# Design review of a nanobody against Anaeromyxobacter arsenate reductase

The starting design is a 117-residue nanobody (VHH), modeled against a largely helical patch of arsenate reductase from Anaeromyxobacter.

Target sequence: MSGEYVLWFDPRCSASRRALSLLRERGVEPALRRPLEEPPSADELAALLRALGLPARAVARRDEDEYQVLRLSDRTPEAELVEALAAHPRMLERPILVAGARAVLARPPERVLELLGPP

Starting design: QVQLQESGGGLVEAGGSLRLSCLGSGLGISNWAMGWFRQAPGKEREFVASILSSGSFTNYADSVKGRFTISRDNAKNTVYLQMSSLKPEDTAVYYCAGASGGRPAVWGQGTQVTVSS

The predicted pose of the binder on its target:
Amino acid sequence: MSGEYVLWFDPRCSASRRALSLLRERGVEPALRRPLEEPPSADELAALLRALGLPARAVARRDEDEYQVLRLSDRTPEAELVEALAAHPRMLERPILVAGARAVLARPPERVLELLGPP
Amino acid sequence: QVQLQESGGGLVEAGGSLRLSCLGSGLGISNWAMGWFRQAPGKEREFVASILSSGSFTNYADSVKGRFTISRDNAKNTVYLQMSSLKPEDTAVYYCAGASGGRPAVWGQGTQVTVSS
């Protein structure tokens, strides 16, 4: 539908594929961003977190071995966790739908519908 | 495929210094999160230090803060642990570990550090 939507997406992730399907059923074709192929900068990730209204710990995948090798935790300072997620994007949770200054973590995938306006 | 090989272990007197190296072979470790761990006889393996792929963030166990420094040279595919003010309780086998891409962590074979009083 609009180029205003960007879906942060991993094709090997079932939640990502389901989020994309739900958008397409509503007539929306988002631009696809693949953070594993095109990692965000720390600044870009900080902007994403502001759009999400979430701290970095809320989008960190704690079961990844990078998380454990680095000994990241709930006490890791925000700026350091943002740098870690940008450097090791496998730890960044997806899918995430971005619509301008708004974003939603699509877990469950149906949350993408929250950003589709009523109009 | 990556393999990790530690070196630089040995016998050192308390108060002394030692530098461990961890060489990554194969595809290299420049994009890897890296860490040092240690295991004393009869004890569980414990975290010592870690470093981001960029080197911009490091983390240390409380027991080694101020005495140990982790660093990396990505051009040489090597991670270092500079140990100073060594104590007998630092005696352990030291392991290098690394992770990237959501694959299981890779561990080295370990290098023995023995600190005599």

Residues are numbered sequentially along each chain, not by an antibody scheme. In the binder's CDR1, A33 lies against target E66, L70 and H88. In CDR2, S50 hydrogen-bonds to the target backbone at L70, and N59 does so at L70 and R71. Binder L52 rests on target L70, E83 and A84, while binder S56 hydrogen-bonds to target E83 and binder F57 leans on target E80. Framework F47 meets target R71.

In CDR3, A99 fits against target D65, E66 and V69. The binder's backbone adds hydrogen bonds from G101 to target E66 and R90, and from A105 to target D65.

Nothing here is measured in a lab: both the structures and the effect of each mutation are computed. Each variant is built on and compared with the parent sequence, meaning the best design up to that point, and all mutations are in the binder.

Variant 1. The mutation modeled here is F57N, and it appears to impair binding. The phenylalanine in CDR2 rests on target E80, whereas the asparagine contacts target E83 and hydrogen-bonds to it. Binder N59 also loses its bond to the backbone of target R71. The new polar contact probably does not repay what is given up, and the starting design remains the parent sequence.

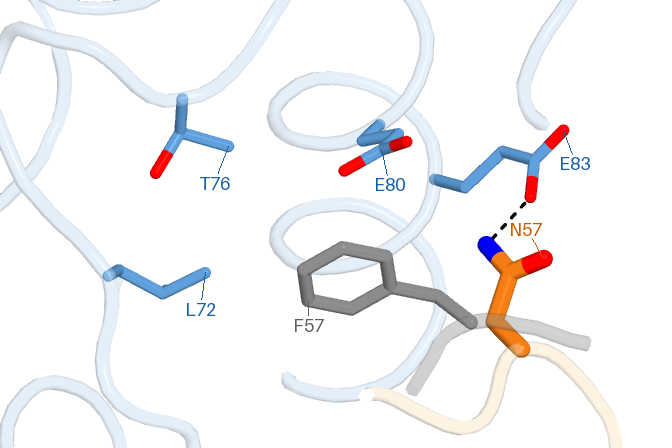
F57N beside target L72, T76, E80 and E83, with the old side chain in gray, the new one in orange and target residues in blue. Throughout, dashed lines are the polar contacts of just the one model drawn; only those that persist from model to model count as bonds in the text.

Variant 2. With I29V/A99G/A105M, the binder is predicted to bind far less avidly. Position 29 in CDR1 has no stable target contact either way. In CDR3, M105 keeps the backbone bond to target D65 and reaches target V69, but G99 only grazes the target D65, E66 and V69 surface that alanine fills. The bond from binder N59 to target R71 is lost too. The missing methyl at 99 is a plausible cause, though it is not tested alone.

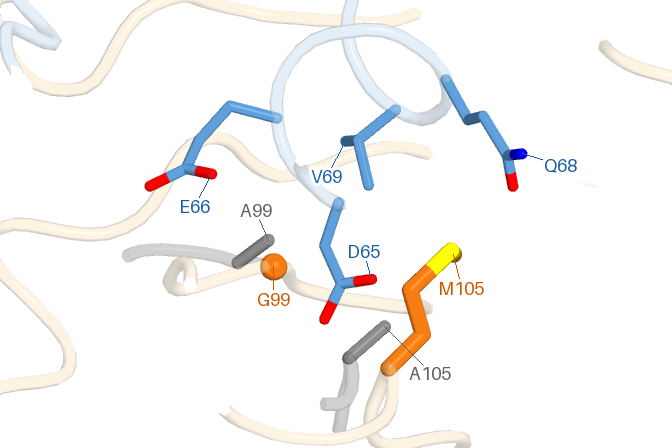
A105M and A99G with target D65, E66, Q68 and V69.

Variant 3. The bottom line on S53W/F57K/G102Y is much poorer predicted binding. In the parent sequence, S53 skirts target A87 and H88, G102 skirts target E64, E66 and R90, and F57 lies on target E80. The variant cannot be placed reliably, so its contacts are unknown. Large rings may crowd the edge of the interface, or lysine may be a poor substitute at 57.

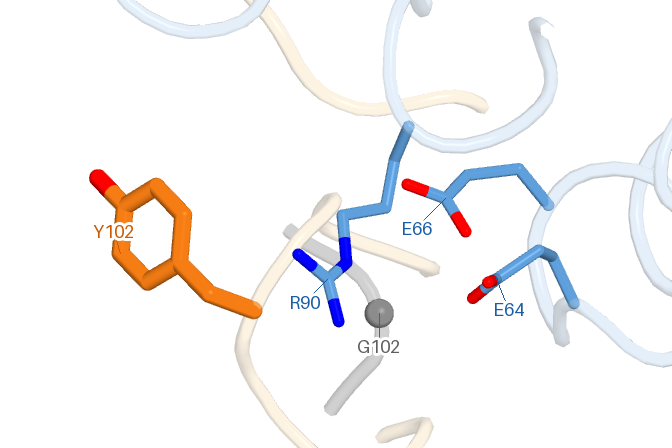
G102Y laid onto the parent sequence's pose, near target E64, E66 and R90.

Variant 4. The I51R/N59D/A99V form is expected to grip the target far less tightly, and it has no dependable bound arrangement. Arginine puts a charge at a CDR2 position that only brushes target L70. Aspartate at 59 lacks the amide that can donate hydrogen bonds to the target backbone at L70 and R71, and valine at 99 adds branching against target D65, E66 and V69. Any of these could be responsible.

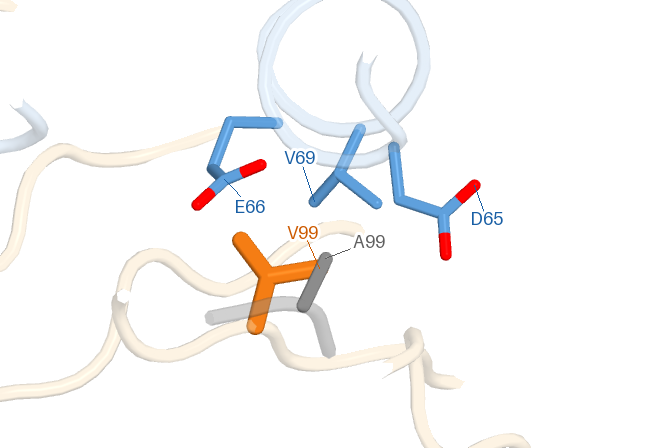
A99V with target D65, E66 and V69.

Variant 5. This model carries L52H/P104Y, which appears to impair binding severely. Binder L52 offers a nonpolar surface to target L70, E83 and A84, while P104 in CDR3 hardly reaches target D65. No trustworthy pose emerges for the variant. Histidine may be too polar for the leucine's site, and losing the proline may loosen CDR3.

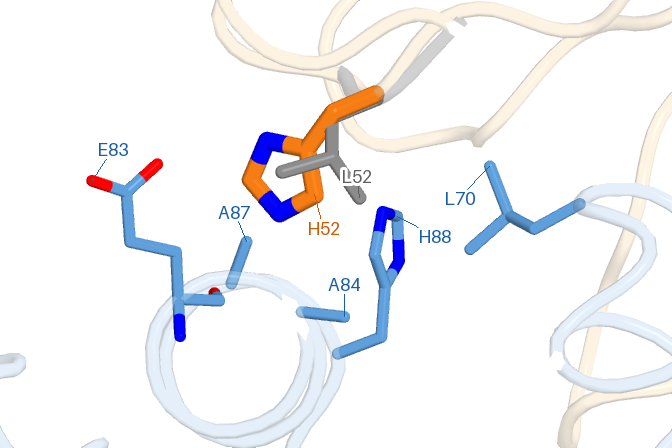
L52H superimposed on the parent sequence's pose, among target L70, E83, A84, A87 and H88.

Variant 6. With I51F/A97L, the prediction is for far less avid binding. Position 51 stays marginal to target L70, while L97 at the base of CDR3 now presses on target V69. Binder A33 gains target V69 but loses target H88, and binder N59 loses its bond to the backbone of target L70. The added bulk seems to nudge the binder out of its seat.

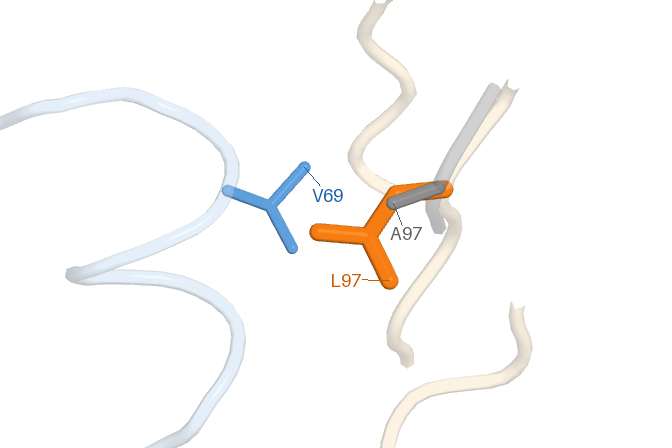
A97L next to target V69.

Variant 7. For F57V, the bottom line is improved predicted binding. Valine keeps the contact with target E80 and also lies against target E83. A compact nonpolar group plausibly fits the carbon stems of these glutamates better than a phenyl ring or the amide of variant 1. F57V is carried forward into the parent sequence.

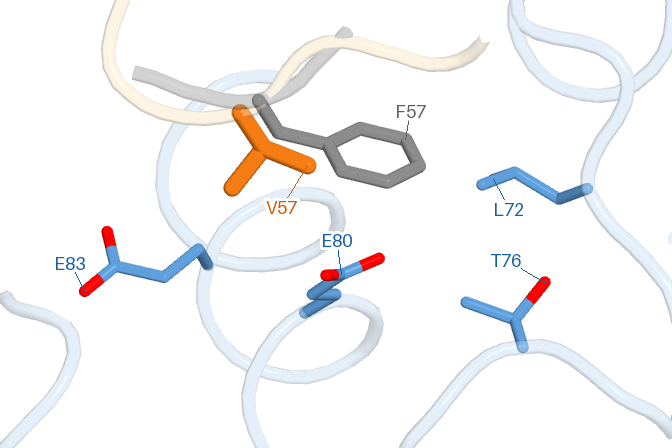
F57V with target L72, T76, E80 and E83.

Variant 8. The W32Y/S56K form is predicted to grip the target more tightly. Either ring at 32 in CDR1 only grazes target H88. Binder S56 is by now in slight contact with target E83, and the lysine is much the same. The contacts do not explain the gain, although a positive charge may suit this acidic surface. Both mutations join the parent sequence.

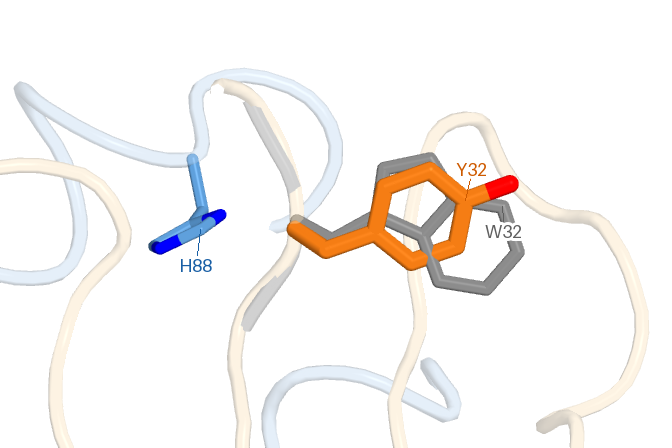
W32Y near target H88.

Variant 9. A99L is modeled on its own, and it appears to impair binding greatly. The alanine sits against target D65, E66 and V69, and with leucine there is no reliable placement. The likely reason is lack of room. Together with the glycine and valine variants, which carry other mutations, this suggests a space sized for a methyl group.

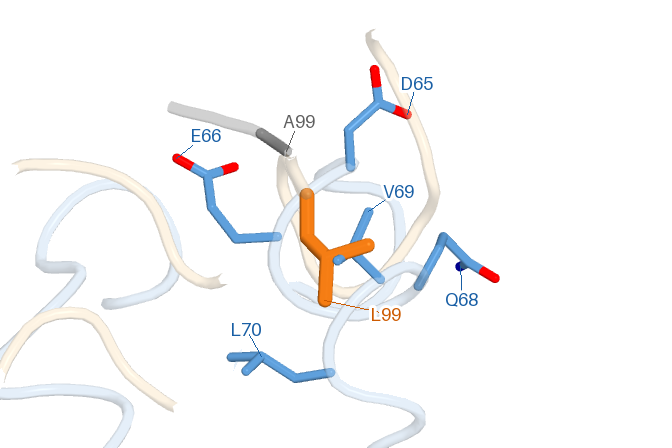
A99L laid onto the parent sequence's pose, with target D65, E66, Q68, V69 and L70.

Variant 10. With A33D/S53E/V57F, the binder is expected to bind much less avidly, and its position on the target becomes uncertain. In the parent sequence, A33 nestles against target E66, L70 and H88, and S53 now hydrogen-bonds to target H88 through both backbone and side chain. New carboxylates may be repelled by this acidic patch, especially beside target E66. The variant also undoes the favorable valine at 57.

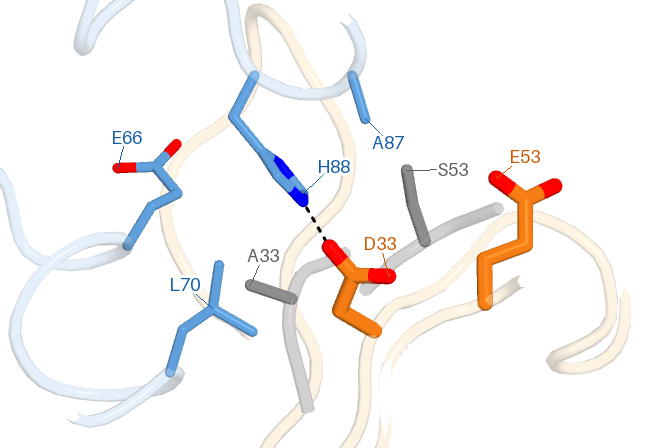
A33D and S53E with target E66, L70, A87 and H88.

Variant 11. The computed verdict on N31G/K56R/S100P is poorer binding. R56 settles on target E83 and forms a salt bridge that the lysine lacks, while positions 31 and 100 stay peripheral to target H88 and E66, respectively. However, binder A33 loses target H88, and binder G101 loses its backbone bond to target E66. Glycine and proline may reshape their loops at a cost greater than the salt bridge returns.

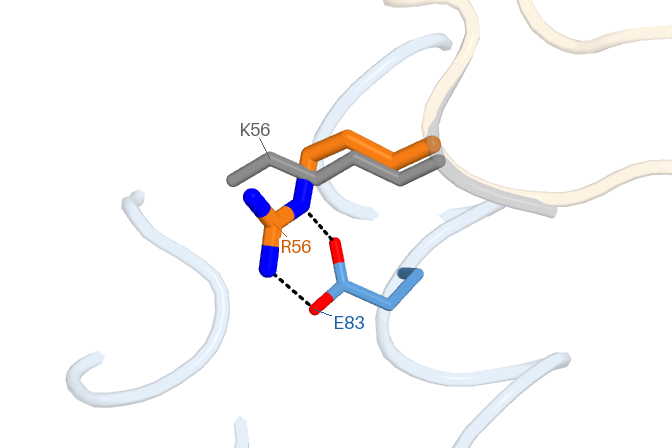
K56R beside target E83.

Variant 12. The L52I/S54N/R103E form grips the target more tightly in the prediction. Isoleucine at 52 retains target L70, E83 and A84 and exchanges target A87 for H88. N54 only brushes target E83 and A87, and position 103 stays marginal to target D65. Binder S53 gives up its side-chain bond to target H88 but keeps the backbone one. A better fit at 52 is a reasonable guess, but no mutation is isolated, and all three pass into the parent sequence.

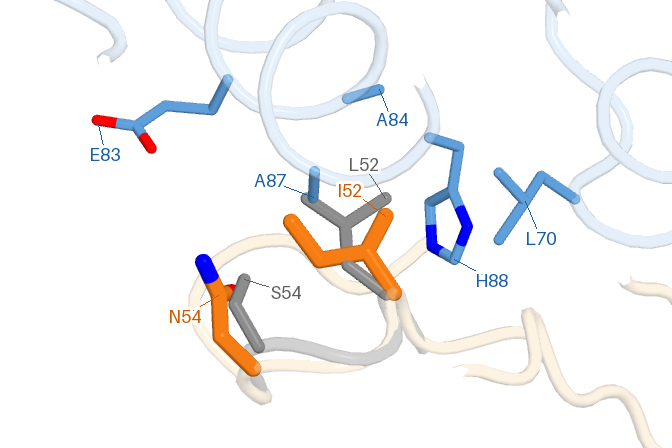
L52I and S54N with target L70, E83, A84, A87 and H88.

Variant 13. The case modeled here is V57F/S100N/P104A, and it appears to weaken binding. Phenylalanine at 57 touches target L72 and E80, giving up the valine's contact with target E83, and binder I52 picks up target A87. The CDR3 positions 100 and 104 remain at the fringe of target E66 and D65. The result agrees with the preference for valine in variant 7, though the loop mutations may contribute.

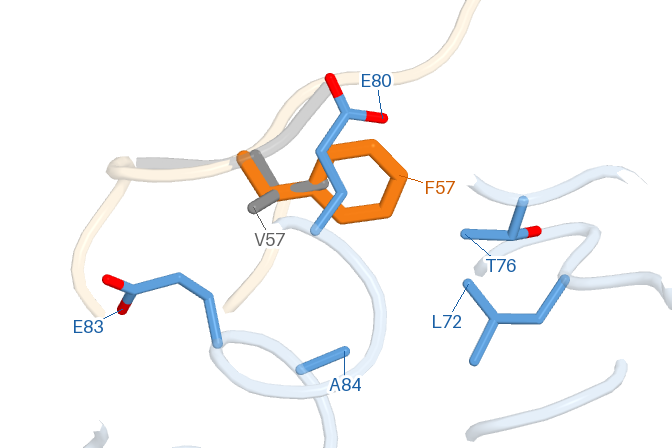
V57F with target L72, T76, E80, E83 and A84.

Variant 14. With A33V/G35T/S50I, predicted binding is far less avid, and no convincing complex forms. Each mutation enlarges a small residue facing the same stretch of target: A33 lies on target E66, L70 and H88, G35 is just within reach of target V69, and S50 bonds to the backbone of target L70. Crowding is a likely explanation, and isoleucine also lacks the serine's hydroxyl.

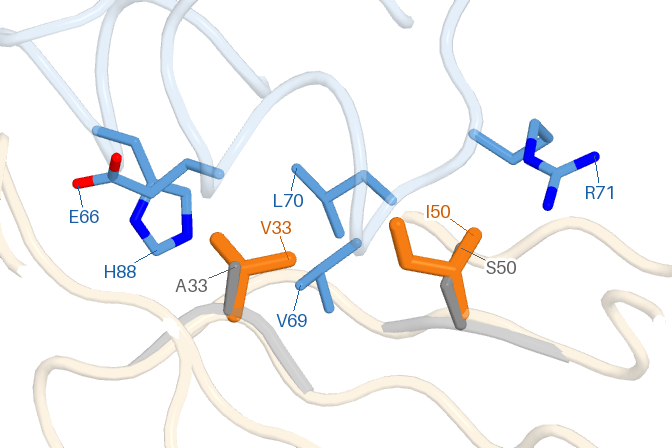
A33V and S50I overlaid on the parent sequence's pose, with target E66, V69, L70, R71 and H88.

Variant 15. The bottom line on G35Y/S50A/G102V is much poorer computed binding. Y35 lies on target V69, while framework F37 loses its own contact there. A50 still touches target L70 but has no hydrogen bond to it, and V102 grazes only target R90. Binder A33 comes away from target E66 and H88. The tyrosine may prop the interface open, but its effect cannot be separated from those of the other mutations.

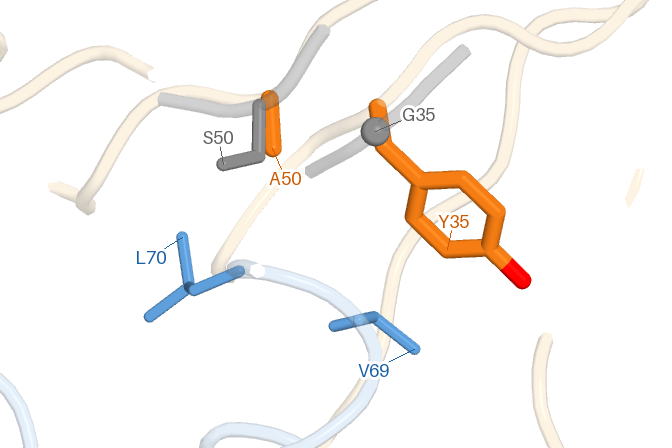
S50A and G35Y with target V69 and L70.

Variant 16. The I52Y form is predicted to grip the target far less tightly. Isoleucine fits among target L70, E83, A84 and H88, whereas tyrosine leaves the binder without a credible pose. The site probably accepts a branched aliphatic group more readily than a rigid ring with a polar group, which would also fit the histidine in variant 5.

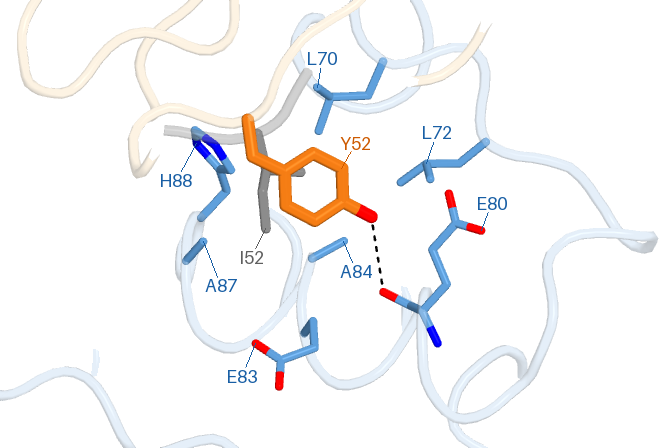
I52Y with target L70, L72, E80, E83, A84, A87 and H88.

Variant 17. When Y32A/K56R is modeled, it appears to leave binding about the same. Position 32 stays at the margin of target H88 even without a ring. R56 hardly meets target E83 this time, so the salt bridge of variant 11 does not recur. Both positions seem tolerant, unless their effects cancel, and the parent sequence keeps Y32 and K56.

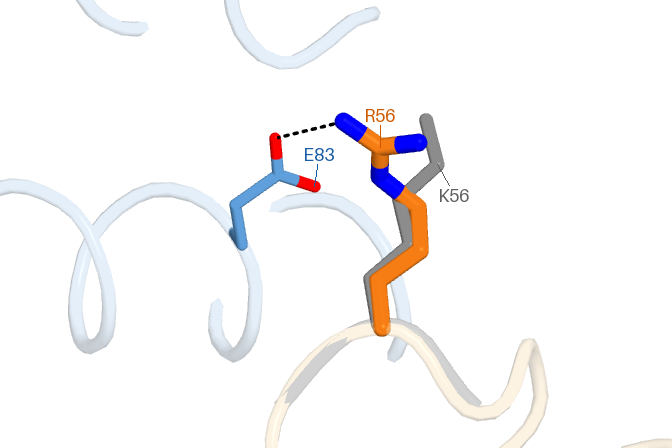
K56R near target E83.

Variant 18. With A97V, the binder may well bind much as before, according to the prediction. Valine makes firm contact with target V69, which the alanine scarcely reaches, but binder F37 loses its hold on that same residue. One contact seems simply to replace another, and the mutation is not carried forward.

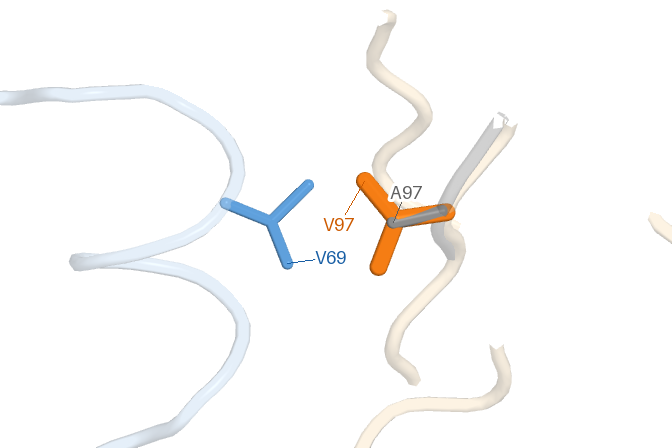
A97V next to target V69.

The best design overall is variant 12, which differs from the start by W32Y/L52I/S54N/S56K/F57V/R103E. It is predicted to bind far better than the starting design, and its interface is modeled with confidence.

Final design: QVQLQESGGGLVEAGGSLRLSCLGSGLGISNYAMGWFRQAPGKEREFVASIISNGKVTNYADSVKGRFTISRDNAKNTVYLQMSSLKPEDTAVYYCAGASGGEPAVWGQGTQVTVSS

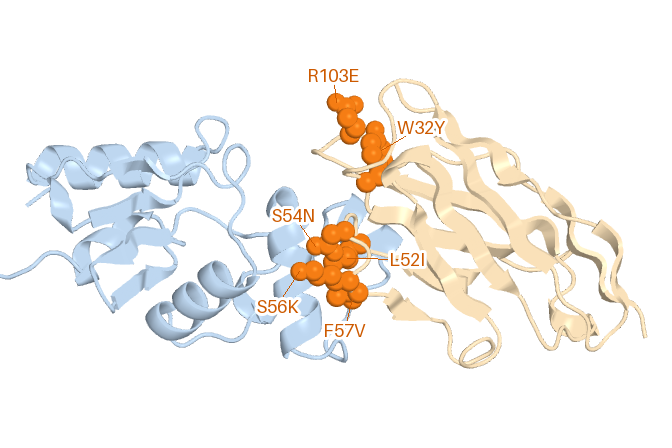
The whole final complex, with the target in pale blue, the binder in pale orange and the side chains that differ from the start as orange spheres.

Against this target, the predictions favor a close fit of small binder residues around target E66, V69 and L70. That means alanine at binder 33 and 99, glycine at 35 and serine at 50, with the most direct evidence at 99. Binder S50 and N59 supply hydrogen bonds to the target's L70 to R71 backbone, flanked by framework F37 on target V69 and F47 on target R71. Backbone bonds from binder S53, G101 and A105 reach target H88, E66 and D65, respectively.

Along the target's E80 to H88 stretch, the predictions favor branched aliphatic side chains: isoleucine or leucine at binder 52 and valine at 57. There seems to be more freedom at binder 32 and 56, and 97 accepts alanine or valine. They argue most clearly against leucine at 99, tyrosine at 52, and asparagine or phenylalanine at 57. Combined mutations also caution against bulk at 33, 35 and 50, and acidic side chains at 33, 53 and 59. A new contact or salt bridge tends to bring no predicted gain when the existing contacts of binder A33, F37 or N59 are lost along with it.